# Nanobody replacements against a Lactococcus nucleotidyltransferase domain protein

The target was a polymerase beta nucleotidyltransferase domain-containing protein from Lactococcus, possibly just one domain of it: MTVLTVGEIKEKIKPIIEKYGLKEVYLFGSYARGEADENSDVDLAFDYESSMIRGILGQIKLKTELESVLSLPVDLLTLDRVYENGRLENRLVKSFERDRVELVAR

The starting binder was a nanobody (VHH) of 120 residues: QVQLQESGGGLVQAGGSLRLSCAASGSFDNVVYVDWDRQAPGKQRELVATIVNNGLTAYADSVKGRFTISRDNAKNTVYLQMNSLKPEDTAVYYCNALFLVAPAVLERYWGQGTQVTVSS

The site lay on target helices, comprising K12, I16, K19 and Y20 in one stretch and L57, G58, I60, K61, T64, E65, S68 and V69 in another. Residues are numbered sequentially along each chain, without an antibody numbering scheme. All structures and binding effects described here were computed, not measured.

## The three binding loops

The starting design served as the current lead, although it could not be placed reliably on the target. The first variant carried A104G in CDR3, where the alanine had no assignable partner. Its engagement with the target was predicted to be impaired. Glycine makes a loop more flexible, but with the placement still uncertain, no contact explained the loss.

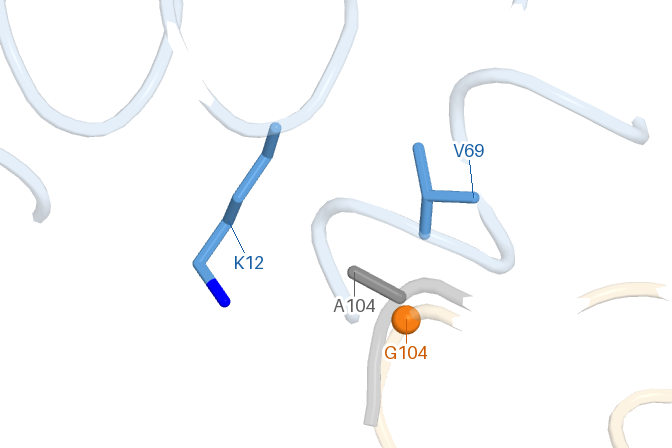
Replacement A104G near target K12 and V69, with the old side chain gray, the new one orange and target residues blue. Only one of the repeated predictions is pictured each time, with dashes for its possible hydrogen bonds; only those that persist from model to model count as bonds in the text.

V52T gave a hydroxyl group to a CDR2 position whose contacts were likewise unknown. The prediction marked it as probably a worse binder. It too lacked a dependable orientation, leaving the cause open.

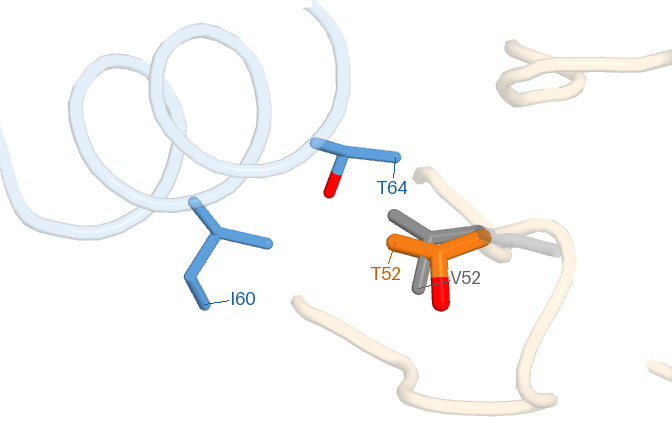
Replacement V52T near target I60 and T64.

Y33W enlarged an aromatic ring in CDR1, while L98G removed a side chain from CDR3. Neither original residue had a known partner. This variant was expected to bind less avidly than the current lead. No reliable complex emerged, and the two effects could not be separated.

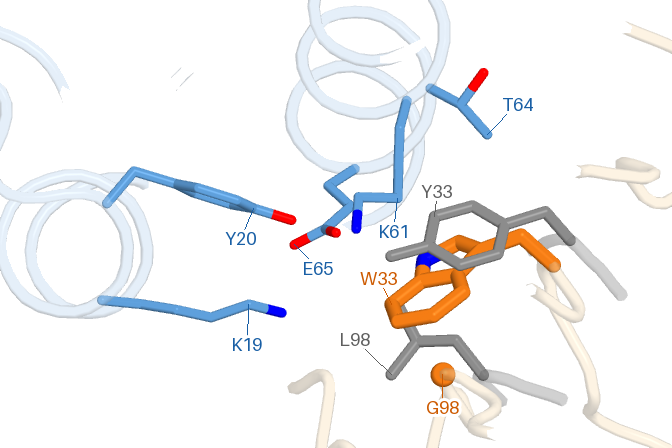
Replacements Y33W and L98G near target K19, Y20, K61, T64 and E65.

L98T and L100I exchanged two CDR3 leucines, both without defined contacts, for beta-branched residues. With this pair, the binder was expected to bind less tightly. Its position remained unresolved, so the starting design was kept.

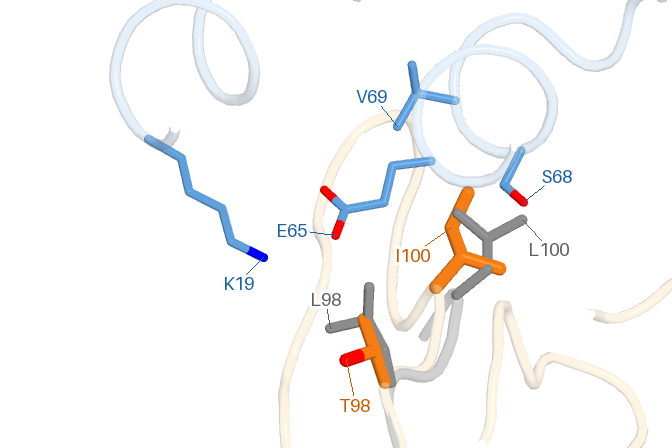
Replacements L98T and L100I near target K19, E65, S68 and V69.

## CDR2 and the helix bearing target I60 and T64

T50I replaced a small polar CDR2 residue, also without an established partner, with a larger hydrophobic one. Its predicted binding was judged far better. A well-defined complex appeared, with binder I50 resting against target K61. Lysine has a long hydrocarbon stem beneath its charged tip, and isoleucine probably covered that stem better than threonine could. This variant became the current lead.

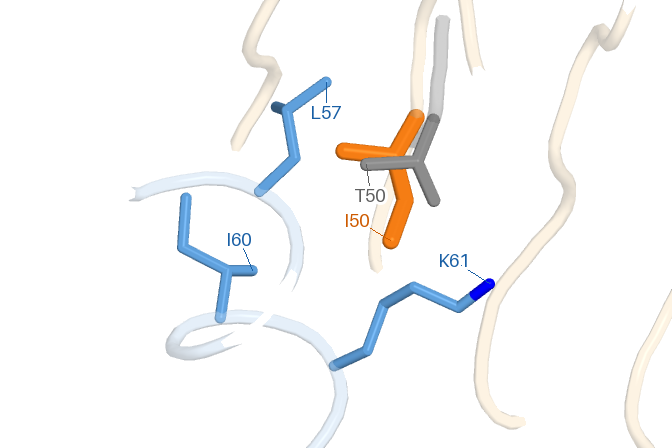
Replacement T50I near target L57, I60 and K61.

Y33G and V52P came next. Binder Y33 lay against target K61, T64 and E65 and hydrogen-bonded to E65, while binder V52 only grazed target I60 and T64. Modelled binding was greatly diminished, and the orientation became uncertain again. Removing the ring probably emptied a central part of the interface, although proline could also have distorted CDR2.

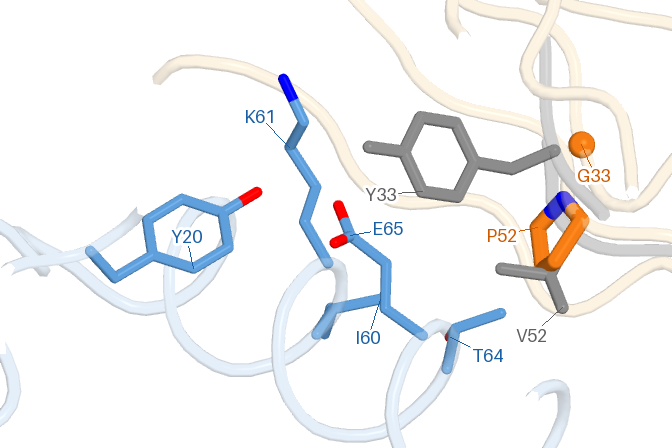
Replacements Y33G and V52P, laid onto the earlier design's pose, near target Y20, I60, K61, T64 and E65.

V52T was then combined with Y59A. The valine made only marginal contact with target I60 and T64, as did the tyrosine with target L57. Engagement was predicted to be enhanced. Binder T52 settled against target T64, while A59 remained at the fringe of target L57. Elsewhere, binder L56 met target I60 and binder L106 met target I16, suggesting a closer overall fit. V52T alone had fared worse in the starting design, so the gain could have reflected Y59A, the presence of I50, or the combination. Both replacements entered the current lead.

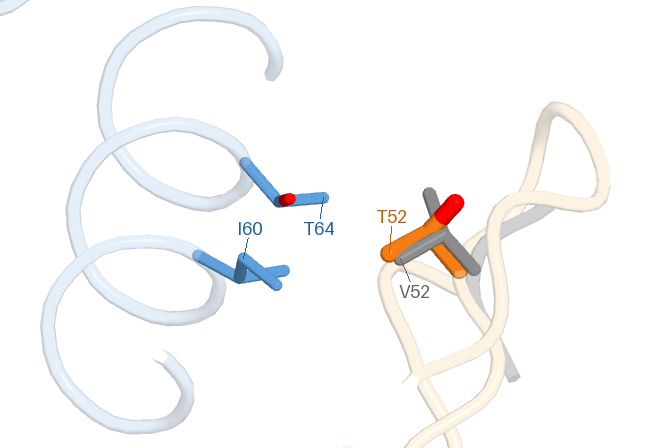
Replacement V52T near target I60 and T64.

A58D and L100Q put polar groups at two lightly engaged positions: the alanine brushed target L57 and I60, and the leucine brushed target S68. The variant was rated as probably a much worse binder. Binder D58 pressed against L57 and I60, and Q100 lay against S68 and hydrogen-bonded to its backbone, but binder L106 lost target I16. Placing a carboxylate against hydrophobic side chains costs it water, a plausible penalty here, though neither replacement was tested alone.

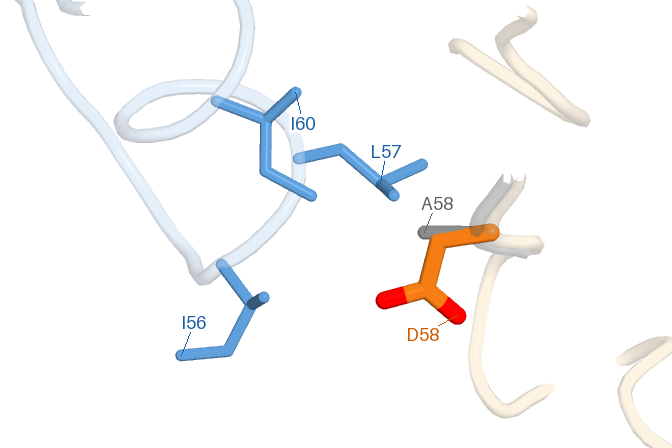
Replacement A58D near target I56, L57 and I60.

T52N replaced the threonine resting on target T64 with an amide. This binder was expected to bind far less avidly than the current lead. N52 kept the contact and added a hydrogen bond to T64, so the contacts did not explain the decline. Threonine's compact, branched shape may have mattered more than the added bond.

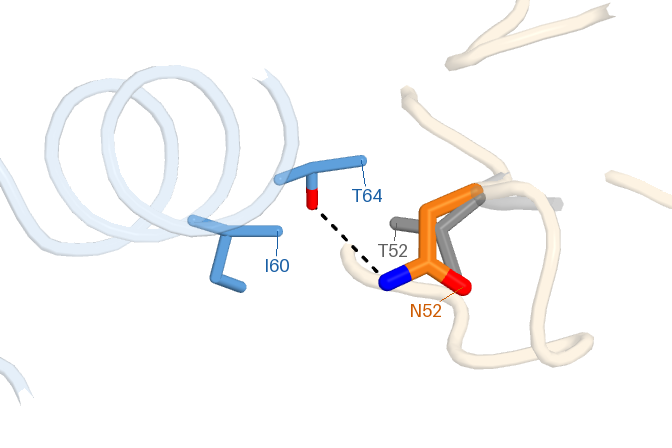
Replacement T52N near target I60 and T64.

I50T restored the original residue where isoleucine now touched both target I60 and K61. With it, the binder was expected to bind much less tightly. The complex could no longer be modelled reliably. Together with the forward replacement, this suggested that hydrophobic bulk at position 50 anchored the interface.

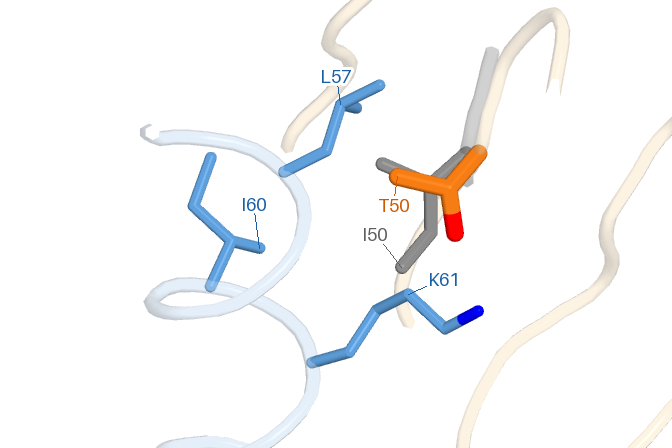
Replacement I50T near target L57, I60 and K61.

## The flanks at target K19 and S68

R108D reversed the charge of a CDR3 arginine that sat close to target K19 and K61, both also positive. Its predicted binding was judged better. Binder D108 formed a salt bridge with K19, and binder framework residue L47 gained contact with K61. Exchanging repulsion for attraction was the likely reason, and the replacement joined the current lead.

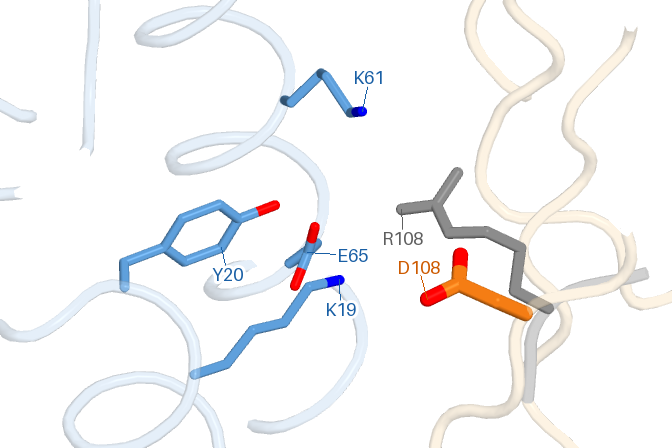
Replacement R108D near target K19, Y20, K61 and E65.

N53H altered a CDR2 residue that only skimmed target T64 and S68. Modelled binding was essentially unaffected. Histidine retained just a faint contact with T64, consistent with a peripheral position that contributed little. The current lead kept its asparagine.

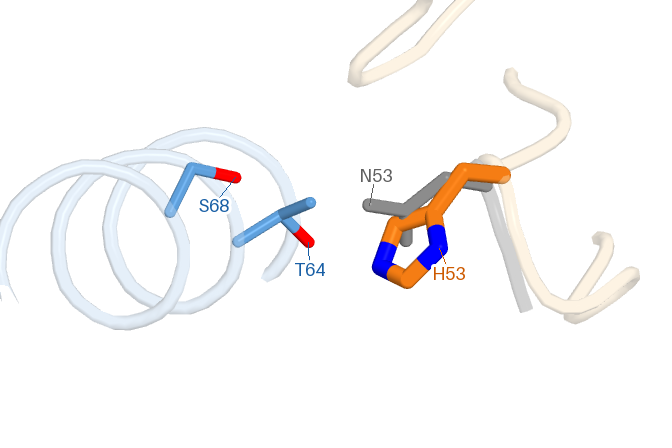
Replacement N53H near target T64 and S68.

V32Y introduced a large ring in CDR1, where valine sat against target T64 and S68. Engagement was predicted to be severely impaired. Tyrosine kept only the S68 contact. Binder N96 gained a hydrogen bond to target K61, but binder L47, T52 and A104 lost their packing against target K61, T64 and V69, respectively. Such scattered losses suggested that the ring was too bulky and shifted the whole binder.

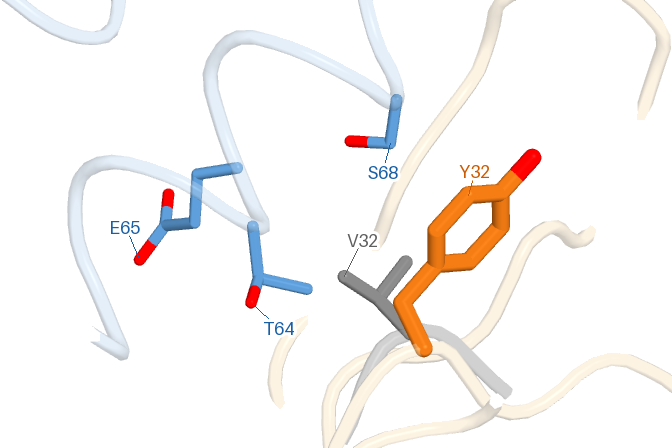
Replacement V32Y near target T64, E65 and S68.

## CDR1 and the target K61 and E65 pair

Y33R and L100F were made together. The tyrosine spanned target K61, T64 and E65, with its hydrogen bond to E65, and the leucine lightly touched target S68. The prediction indicated a much worse binder. R33 formed a salt bridge with E65, lay against K61 and hydrogen-bonded to its backbone, but brought positive charge near both K19 and K61. F100 rested on S68 and binder I50 reached target L57. However, binder V32 and T52 lost their packing on T64, binder L56 lost target I60, and binder D108 approached the like-charged E65. Repulsion and disturbed packing probably outweighed the gains, with each replacement's share uncertain.

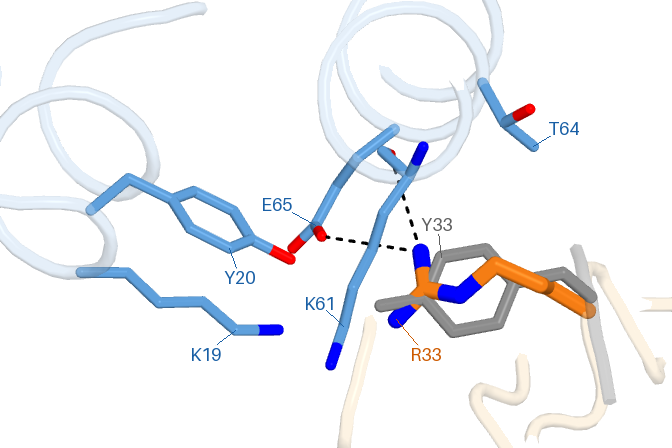
Replacement Y33R near target K19, Y20, K61, T64 and E65.

Y33W and T52S enlarged the ring covering target K61, T64 and E65 and trimmed the threonine that lay on T64. The variant was expected to bind less avidly than the current lead. Tryptophan preserved tyrosine's contacts, including the hydrogen bond, while binder V32 gained target E65 and binder A58 gained target L57. Serine, however, scarcely reached T64. The missing methyl group was a plausible cause, but a cost from the larger ring could not be excluded.

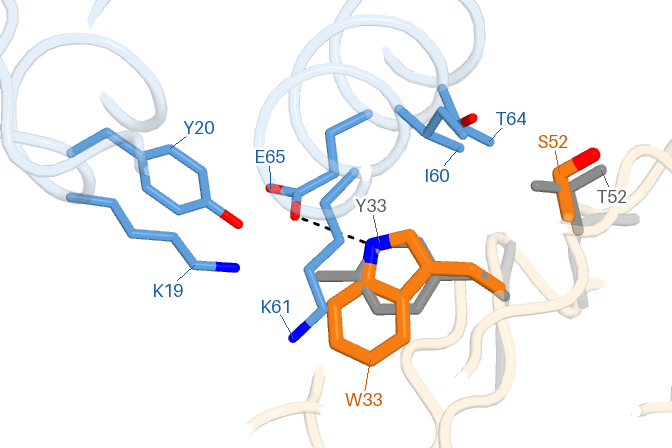
Replacements Y33W and T52S near target K19, Y20, I60, K61, T64 and E65.

Y33N exchanged the same tyrosine, with its broad contact and bond to target E65, for a short amide. With it, the binder was expected to bind less tightly. N33 hydrogen-bonded to target T64, and binder N96 to target K61, but the ring's packing and its bond to E65 were gone. The new bonds apparently could not make up for them.

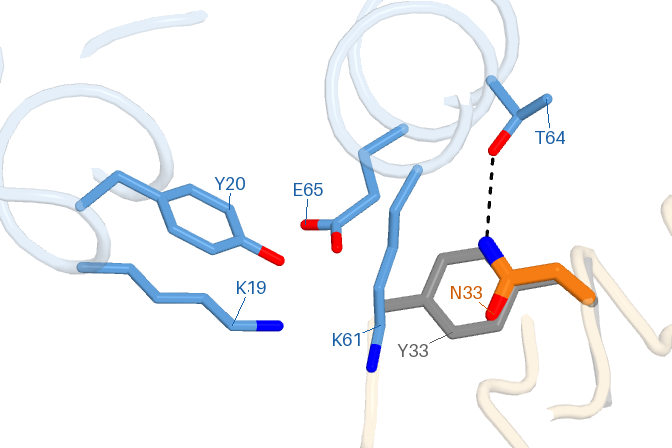
Replacement Y33N near target K19, Y20, K61, T64 and E65.

D35E lengthened the CDR1 acid that formed a salt bridge with target K61. Its predicted binding was judged about equivalent. Glutamate kept the bridge, probably because the flexible lysine could accommodate either length. Aspartate stayed in the current lead.

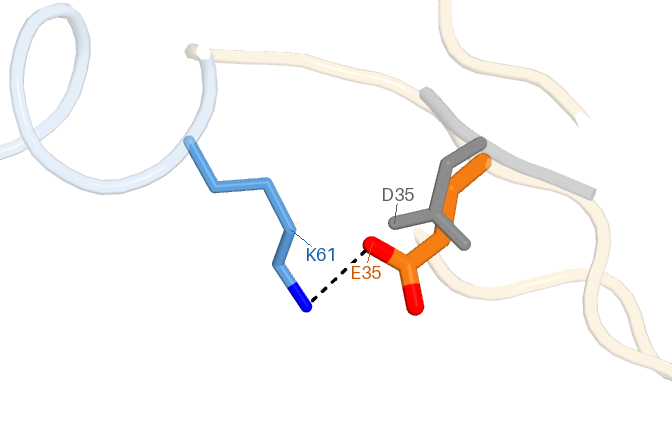
Replacement D35E near target K61.

Y33R was also examined alone, again removing the ring from target K61, T64 and E65. Modelled binding was diminished. Arginine paired with E65 and lay against K61, and binder I50 reached target L57. Yet the new charge sat near target K19 and K61, binder D35 lost its bridge to K61, and binder T52 lost its packing on T64. A cation seemed poorly suited to a spot between lysines, even with an acid available. The steeper decline with L100F suggested that phenylalanine had added its own cost.

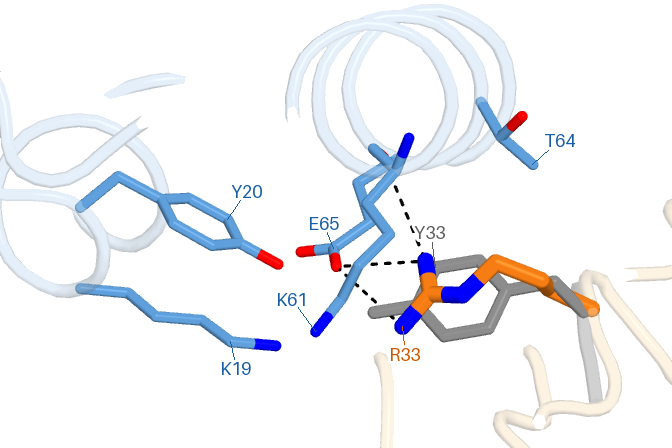
Replacement Y33R near target K19, Y20, K61, T64 and E65.

## What the target wants from a binder

The best design carried T50I, V52T, Y59A and R108D. It had a well-defined modelled interface and was predicted to bind far better than the starting nanobody.

Its sequence was: QVQLQESGGGLVQAGGSLRLSCAASGSFDNVVYVDWDRQAPGKQRELVAIITNNGLTAAADSVKGRFTISRDNAKNTVYLQMNSLKPEDTAVYYCNALFLVAPAVLEDYWGQGTQVTVSS

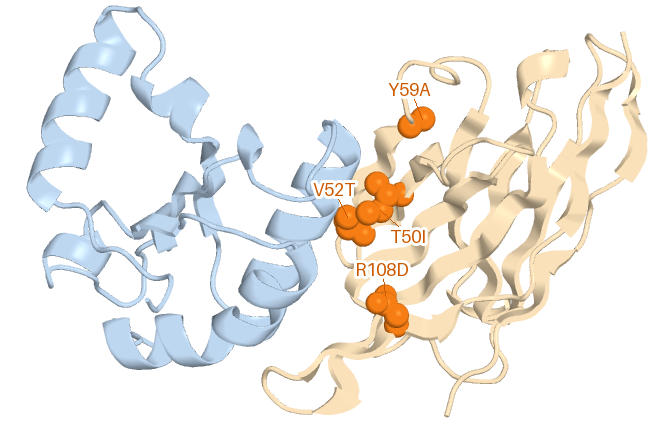
The final complex, with the target pale blue, the binder pale orange and side chains that differ from the start shown as orange spheres.

The predictions favored a binder that covered the stem of target K61 while pairing with its charge. Binder I50 supplied hydrophobic bulk against target I60 and K61, supported by binder L47 and L56, and either acid at binder position 35 supplied the salt bridge. Tyrosine was preferred at position 33, where it spanned target K61, T64 and E65 and hydrogen-bonded to E65.

Beside target T64, the predictions favored compact, branched residues, namely binder V32 and T52. In CDR3, they favored an acid at position 108 facing target K19. Binder L98 lay on target E65, A104 on target K12 and V69, and L106 on target I16, E65 and V69, although their individual contributions were not established.

The predictions disfavored threonine at binder position 50, a large ring at 32, asparagine at 33 or 52, and positive charge near target K19 and K61. Less certainly, they argued against an acid facing target L57 and I60. Added hydrogen bonds did not rescue variants that gave up packing.